The target was a UspA domain-containing protein from Phascolarctobacterium.

Target sequence: MLKRILVPIDGTEHSWRALEYACELVSYTRGSLVIMTVVSGRMKQHIVEFGSDCLYAQMGDEVLDAAHAILSGKNIDCTYLLENDNDIAKSILRAVGEQDCDGIVLGSRGMGVLEGLFRNSVSSVIVENADVPVTIVK

Starting binder sequence: MSDEEIRAKVEELIRARERGIEIESPVPRSDIRSLLRIIAEEGVNNFVIRREGDFIYFRVYPQ

In silico complex, binder last:
Amino acid sequence: MLKRILVPIDGTEHSWRALEYACELVSYTRGSLVIMTVVSGRMKQHIVEFGSDCLYAQMGDEVLDAAHAILSGKNIDCTYLLENDNDIAKSILRAVGEQDCDGIVLGSRGMGVLEGLFRNSVSSVIVENADVPVTIVK
Amino acid sequence: MSDEEIRAKVEELIRARERGIEIESPVPRSDIRSLLRIIAEEGVNNFVIRREGDFIYFRVYPQ
């Protein structure tokens, strides 16, 4: 149990605290982390003209780079996902199954660089629908 | 990897997905910016990129 933990991040202080907590958990289990960010999928009309969704997705990759820097030297097996999808909670729940995670660790609330993964509605849907333990880090 | 090669991979994945076949295609991690731009140009709105070592693996989802 707690051998493969999904950690959705959005670059806020709450998400970094969640990541640190998940690191602590897997240090005891010698488990792995799946670190994930979800960006908005409003790509169609703005991408060709302004590159806004492409730039927005690049910002998500930069959040993952920051997570990688935090985890550097911790000797933890990490997988990094960047997903573009309008339904953030659905994306997280899908990733749990696809990545064979046995737990989810979330920040409680954040101001979100990429539209805030940890809004009350997102965390409520995850808590209600996940088939694995969900930890909310305040 | 050239933009032409990356675009061919993206188009292959889109065609496979239209047939209900899910495949992953590796691209060097250094090409992530080109991949993201090409995905945007092809009008892909739902995708996942998995970063692993020197490679990234991407999939597309239906809208």

The structures were all modeled, so every effect on binding here is a prediction and not a measurement.

## Variant 1: position 47

We begin with Phe47 to Trp, in the binder's second strand. The starting design had no reliable placement on the target, so Phe47 had no contacts to speak of.

With Trp47, the binder was predicted to grip the target better, and it became the parent. The tryptophan lay against target Ala57, Leu82 and Asn84, and formed a backbone hydrogen bond with Asn84. Its larger ring probably helped anchor the strand.

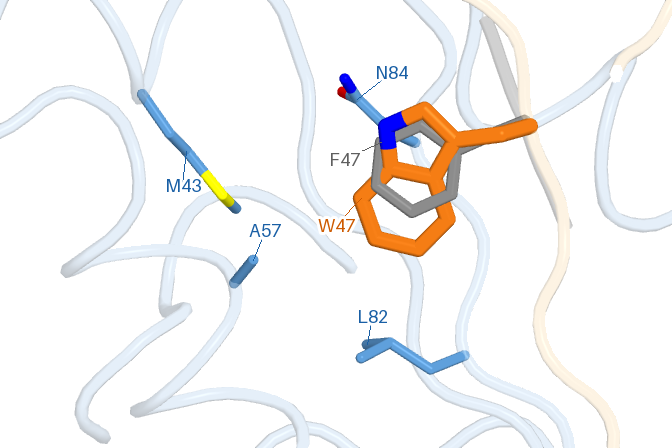
Phe47 to Trp near target Ala57, Leu82 and Asn84, with the old side chain gray, the new one orange and target residues blue. Only one of the repeated predictions is pictured each time, with dashes for its possible hydrogen bonds; the discussion ignores those that don't recur across predictions.

## Variant 2: positions 36 and 58

Next came Leu36 to Phe and Phe58 to Val. Leu36, in the binder's second helix, rested on target Ala57 and Gln58; Phe58 made no lasting contact.

This variant was expected to bind far more tightly than the parent, and both mutations were kept. Phe36 added target Cys54, Asp61 and Leu82 to those partners, while Val58 stayed out of the interface. The ring plausibly filled the space between the target's helix and strand, although its effect was not isolated.

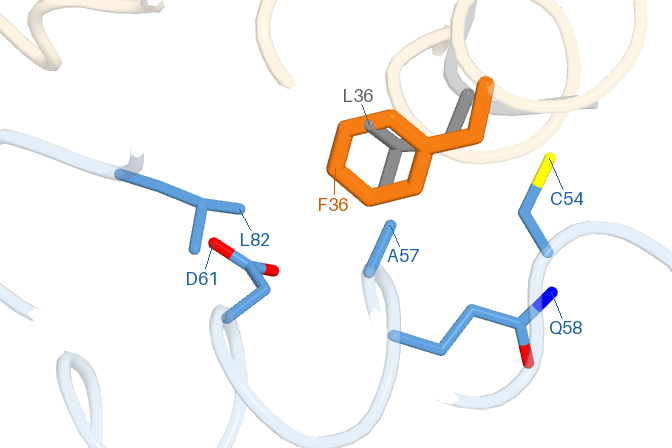
Leu36 to Phe with target Cys54, Ala57, Gln58, Asp61 and Leu82.

## Variant 3: positions 45 and 46

Two loop residues changed, Asn45 to Ala and Asn46 to Glu. Asn45 had a backbone hydrogen bond to target Asn84, and Asn46 hydrogen-bonded to target Asp85.

Modeled binding dropped sharply, and the parent stayed. Ala45 still bonded to Asn84. Glu46 formed salt bridges with target Lys90 and Arg94, but sat close to the negative Asp85. Trading a hydrogen bond for repulsion may have outweighed the new bridges.

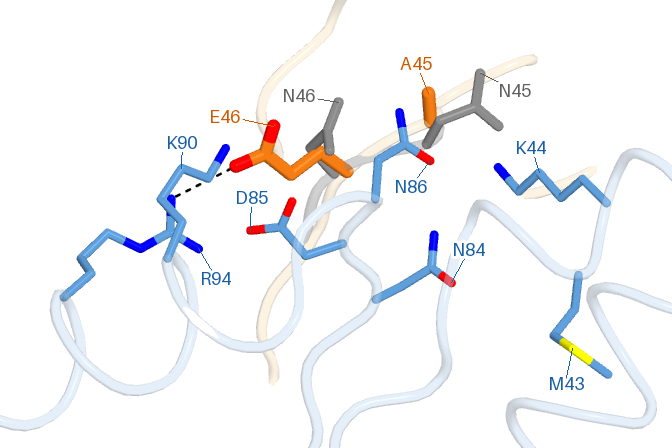
Asn46 to Glu and Asn45 to Ala near target Asn84, Asp85, Lys90 and Arg94.

## Variant 4: positions 45 and 59

Asn45 to Ala was now paired with Arg59 to Gln. Besides Asn45's bond to target Asn84, this involved a salt bridge from Arg59 to target Glu98.

With this pair, the predicted grip was much worse. Ala45 only grazed Asn84, Gln59 found no stable partner, and binder Asn46 lost its bond to target Asp85. Either the missing charge or a disturbed loop could have been responsible.

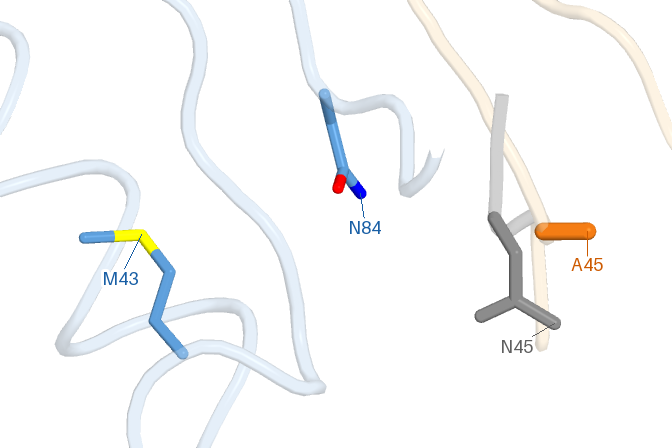
Asn45 to Ala beside target Met43 and Asn84.

## Variant 5: position 51

The mutation here was Arg51 to Val. The arginine formed salt bridges with target Asp61 and Asp65, leaned on Leu64 and Tyr80, and paired its backbone with Tyr80.

The variant was expected to bind far less tightly than the parent. It no longer had a dependable position on the target. Valine suits strands, but was probably too short to span these partners and could not hydrogen-bond to Asp61.

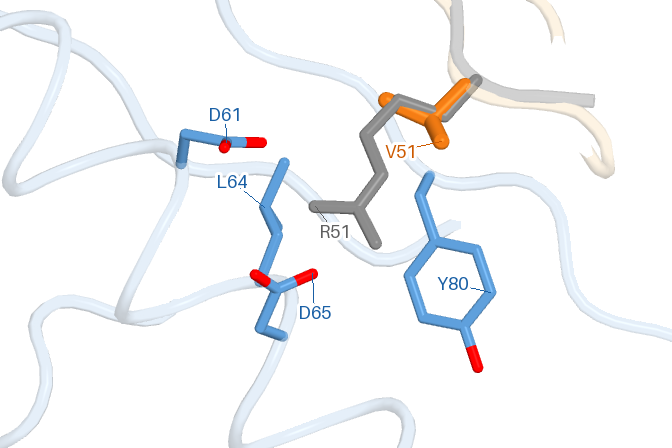
Arg51 to Val with target Asp61, Leu64, Asp65 and Tyr80.

## Variant 6: positions 29, 40 and 61

This variant combined Arg29 to Val, Ala40 to Ser and Tyr61 to Gln. Arg29 bridged to target Asp61 and Asp65, and Ala40 brushed target Met43, Lys44 and Cys54. Tyr61 lay on target Arg94 and hydrogen-bonded to Glu98.

Binding fell steeply in the model, which gave no trustworthy placement. Removing polar contacts at two separate sites may have been too much, but the blame could not be divided.

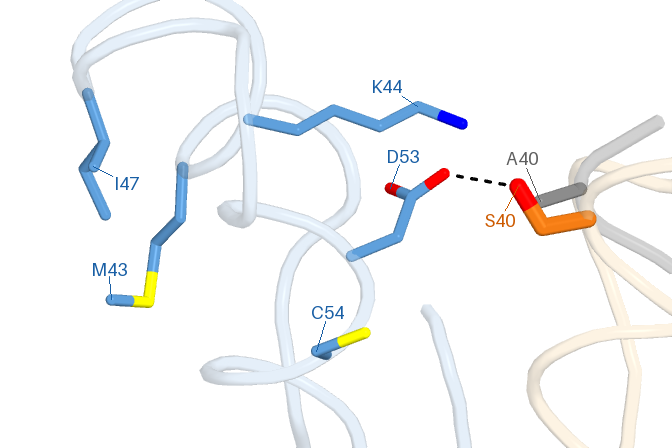
Ala40 to Ser near target Met43, Lys44 and Cys54.

## Variant 7: position 40

Ala40 to Trp stood alone, replacing a small helix residue that just reached target Met43, Lys44 and Cys54.

With Trp40, the predicted grip was worse. The ring settled against target Asp53, and a bulky, mostly nonpolar group may have been a poor neighbor for a carboxylate that prefers water.

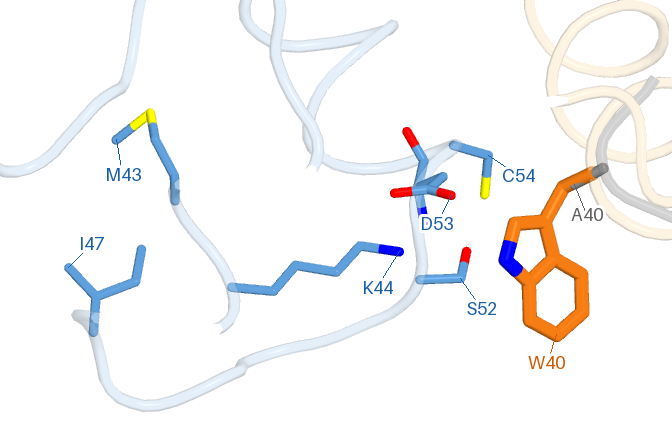
Ala40 to Trp near target Met43, Lys44, Asp53 and Cys54.

## Variant 8: positions 33 and 40

Then came Arg33 to Lys with Ala40 to Gln. Arg33 hydrogen-bonded to target Gln58, while Ala40 had only its light contacts.

This variant was expected to bind less tightly than the parent. Lys33 touched Gln58 without the hydrogen bond, Gln40 held no contact, and binder Phe36 came away from target Asp61. The binder's helix may have seated less well.

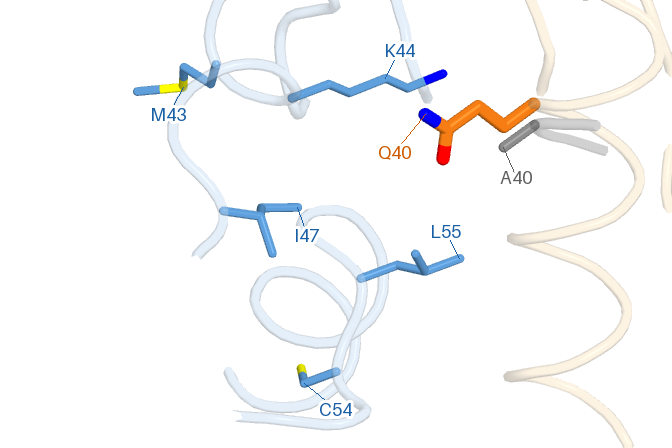
Ala40 to Gln near target Met43, Lys44 and Cys54.

## Variant 9: positions 33, 40 and 48

The mutations were Arg33 to Ser, Ala40 to Ile and Val48 to Arg. The first two sites were as before, and Val48 rested on target Glu83.

Computed binding dropped. Ser33 kept the bond to target Gln58, and Ile40 met Asp53 and Cys54. Arg48 bridged to target Glu83 and Glu98 but approached the positive Arg94. Binder Phe36 again lost target Asp61, as it had with Gln40, hinting that larger residues at 40 could shift the helix.

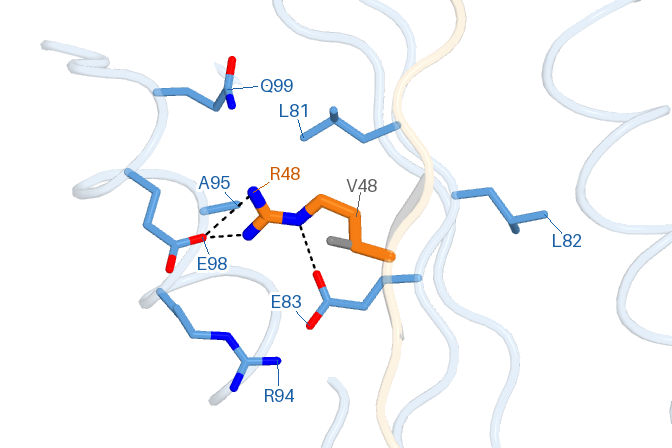
Val48 to Arg with target Leu81, Glu83, Arg94 and Glu98.

## Variant 10: position 46

Asn46 to Arg returned to the loop residue that hydrogen-bonded to target Asp85.

With Arg46, the binder was predicted to grip much worse. The arginine touched Asp85 without forming a salt bridge and came near target Arg94, while binder Asn45 lost its bond to target Asn84. Both charges had now met a like charge here, suggesting that this mixed patch suited a neutral residue.

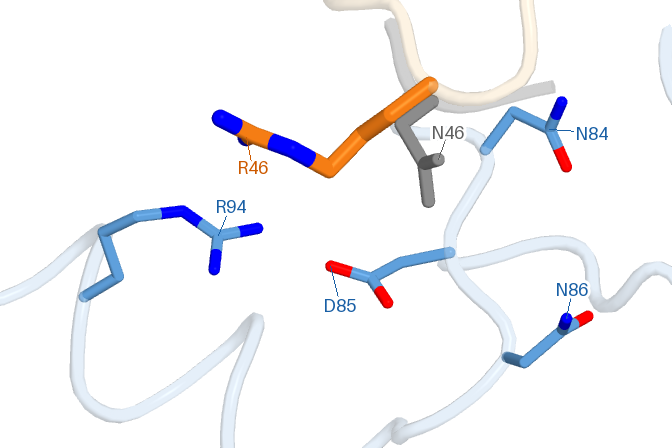
Asn46 to Arg beside target Asn84, Asp85 and Arg94.

## Variant 11: position 51

Arg51 to Asn put a polar amide in place of the arginine that contacted target Asp61, Leu64, Asp65 and Tyr80.

The variant was expected to bind far less tightly than the parent, and its placement became uncertain. Polarity alone seemed insufficient; like valine, asparagine probably lacked the reach.

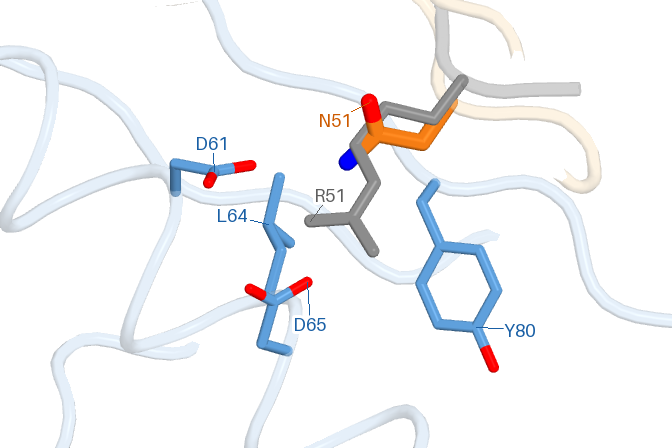
Arg51 to Asn with target Asp61, Leu64, Asp65 and Tyr80.

## Variant 12: positions 37 and 51

Arg37 to Phe came with Arg51 to Ala. Arg37 had a salt bridge to target Asp53, and Arg51 had its bridges to Asp61 and Asp65.

Predicted binding fell a long way, with no convincing complex. This agreed with the other short residues at 51, although losing the Asp53 bridge may have contributed.

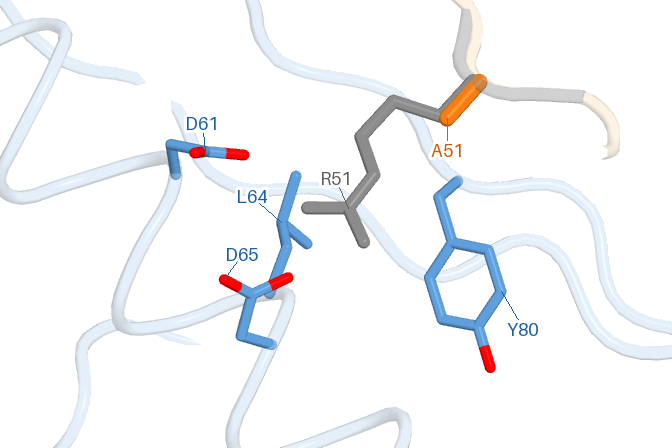
Arg51 to Ala with target Asp61, Leu64, Asp65 and Tyr80.

## Variant 13: position 51

Arg51 to Tyr again replaced the side chain that bridged to target Asp61 and Asp65 and lay across Leu64 and Tyr80.

With Tyr51, the modeled grip was better, and this became the parent. Tyrosine hydrogen-bonded to Asp61, kept the Leu64 and Tyr80 contacts and the backbone pairing, and added target Leu82. So the positive charge was dispensable. What arginine and tyrosine apparently shared was reach, a broad packing surface and a hydrogen-bond donor at the tip.

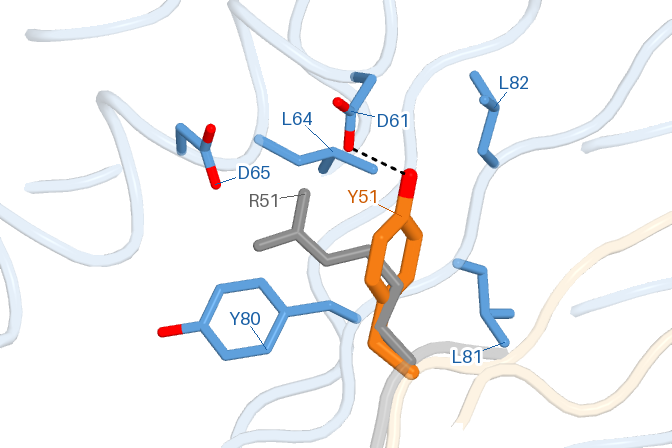
Arg51 to Tyr with target Asp61, Leu64, Tyr80 and Leu82.

## Variant 14: positions 36 and 59

Next were Phe36 to Ala and Arg59 to Pro. Phe36 contacted target Cys54, Ala57, Gln58, Asp61 and Leu82, and Arg59 bridged to target Glu98.

This variant was expected to bind far less tightly than the parent, and it had no reliable placement. Alanine would leave a gap where the ring had been, and proline could disrupt the binder's third strand as well as removing a charge. Either might have sufficed.

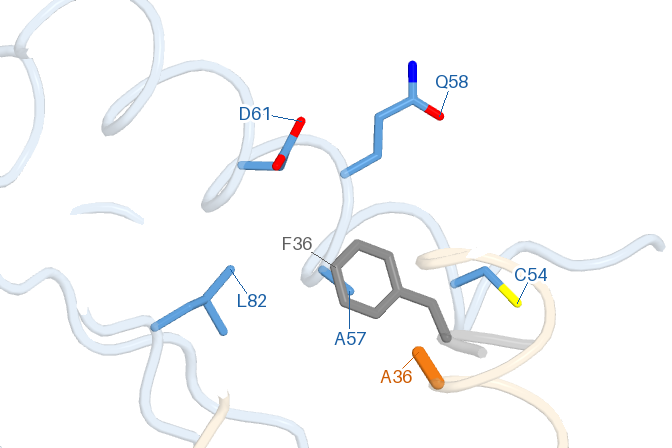
Phe36 to Ala with target Cys54, Ala57, Gln58, Asp61 and Leu82.

## Variant 15: positions 4, 48 and 61

This variant carried Glu4 to Ala, Val48 to Leu and Tyr61 to Arg. Glu4 had no lasting contact, Val48 touched target Glu83, and Tyr61 met target Arg94 and Glu98.

Binding rose in the model, and all three were carried forward. Leu48 extended to target Leu81, and Arg61 formed salt bridges with target Glu83 and Glu98, though it also lay near Arg94. Ala4 remained out of contact. Added packing and charge pairing were both plausible reasons, and neither was tested alone.

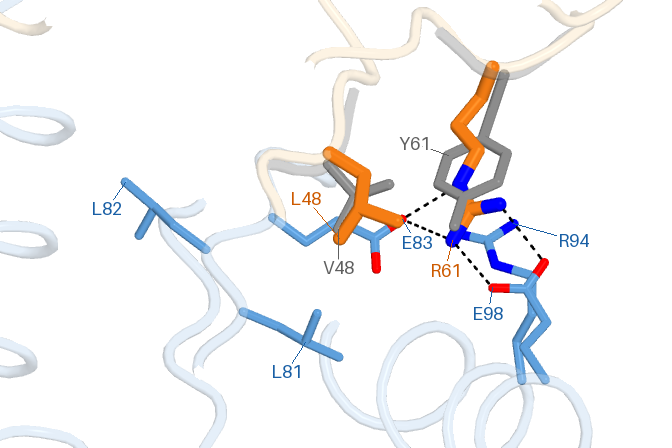
Tyr61 to Arg and Val48 to Leu near target Leu81, Glu83, Arg94 and Glu98.

## Variant 16: positions 29, 32 and 48

Here the mutations were Arg29 to Lys, Ile32 to Val and Leu48 to Thr. Arg29 bridged to target Asp65, Ile32 grazed Asp61, and Leu48 covered Leu81 and Glu83.

With these three, the predicted grip was worse. Lys29 lost the bridge, Thr48 lost Leu81, and Val32 changed little. Binder Arg61 also traded target Glu98 for Asp85. The shorter side chains probably gave up useful reach.

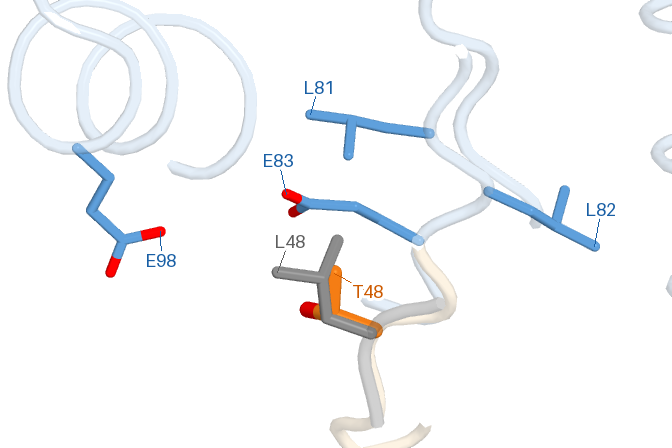
Leu48 to Thr with target Leu81, Glu83 and Glu98.

## Variant 17: positions 36 and 47

Phe36 to Val was paired with Trp47 to Phe. Both original rings touched target Ala57 and Leu82, among other partners.

The variant was expected to bind less tightly than the parent. Val36 retained only target Cys54 and Ala57, and Phe47 only Asn84. Neither reached Leu82, so the shared hydrophobic patch was probably underfilled.

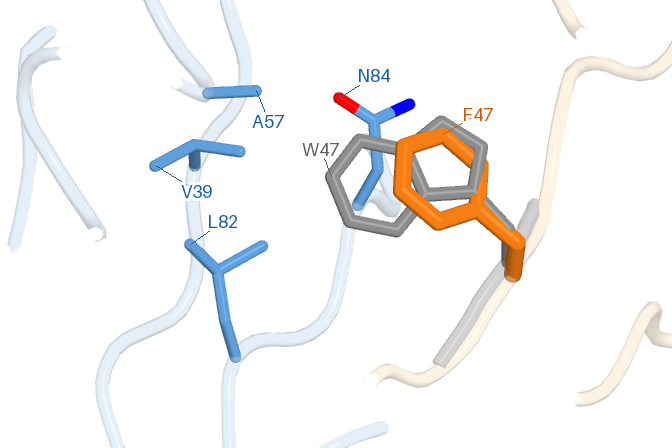
Trp47 to Phe with target Ala57, Leu82 and Asn84.

## Variant 18: positions 36, 37 and 48

This set comprised Phe36 to Trp, Arg37 to Phe and Leu48 to Phe. Phe36 spanned the target's helix and Leu82, Arg37 by now just brushed target Cys54, and Leu48 lay on target Leu81 and Glu83.

Modeled binding declined. Phe37 and Phe48 kept their predecessors' partners, but Trp36 lost Gln58 and Leu82. That suggested shape mattered more than sheer size at 36, though the other mutations could have contributed.

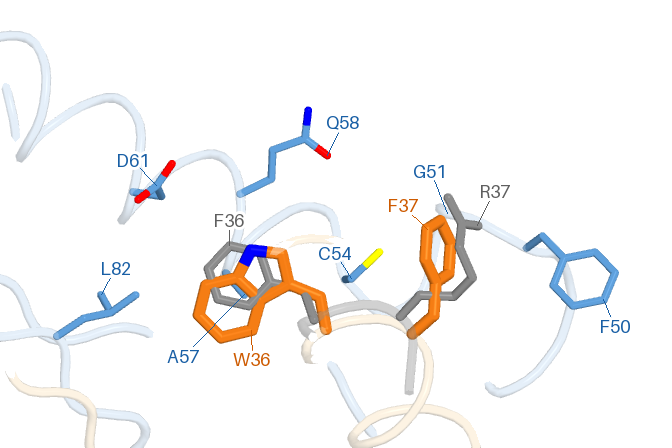
Phe36 to Trp and Arg37 to Phe near target Cys54, Ala57, Gln58, Asp61 and Leu82.

## Variant 19: position 33

Arg33 to Ser was tried on its own. In this parent, Arg33 rested against target Gln58.

With Ser33, the predicted grip was about the same, and the parent was retained. Serine hardly reached Gln58, so that contact apparently mattered little. This pointed toward positions 40 or 48 for the loss in variant 9, although the parent had changed since.

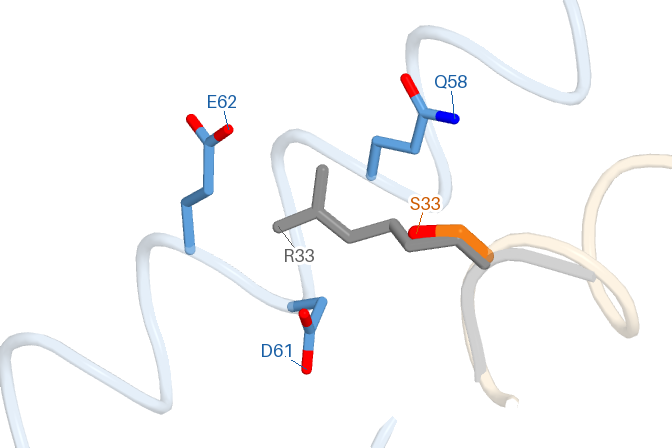
Arg33 to Ser near target Gln58, Asp61 and Glu62.

## What the target wanted

The best design was variant 15, with a confidently modeled interface and predicted binding far better than the start. It carried Ala4, Phe36, Trp47, Leu48, Tyr51, Val58 and Arg61.

Final binder sequence: MSDAEIRAKVEELIRARERGIEIESPVPRSDIRSLFRIIAEEGVNNWLIRYEGDFIYVRVRPQ

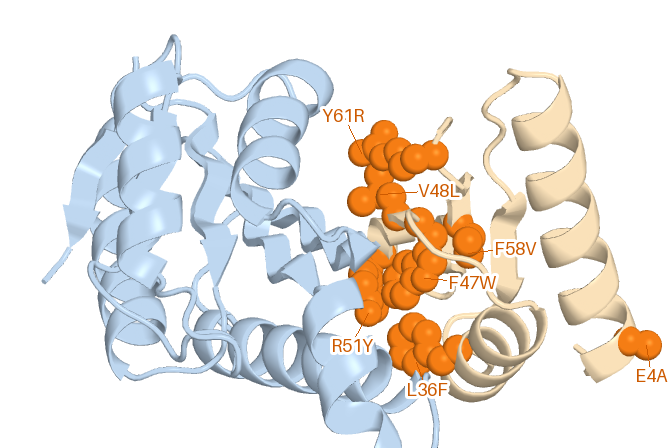
The final complex, with the target pale blue, the binder pale orange and side chains that differ from the start as orange spheres.

The predictions favored a binder strand paired with the target's own, through backbone hydrogen bonds from Trp47, Ile49 and Tyr51 to target Asn84, Leu82 and Tyr80. Three aromatic residues converged on target Leu82: phenylalanine at 36, tryptophan at 47 and tyrosine at 51. Position 51 did best with a large side chain that could both pack and hydrogen-bond to target Asp61.

Around that core, the favored design placed leucine at 48 over target Leu81, arginine at 29 against target Asp65, and arginine at 61 between target Glu83 and Glu98, although these were only tested in combinations. Position 33 was tolerant.

The predictions argued against short side chains at 51, either charge at 46, and bulk at 40. Less directly, they favored keeping Asn45 and Arg59, and avoiding both smaller and larger replacements for Phe36.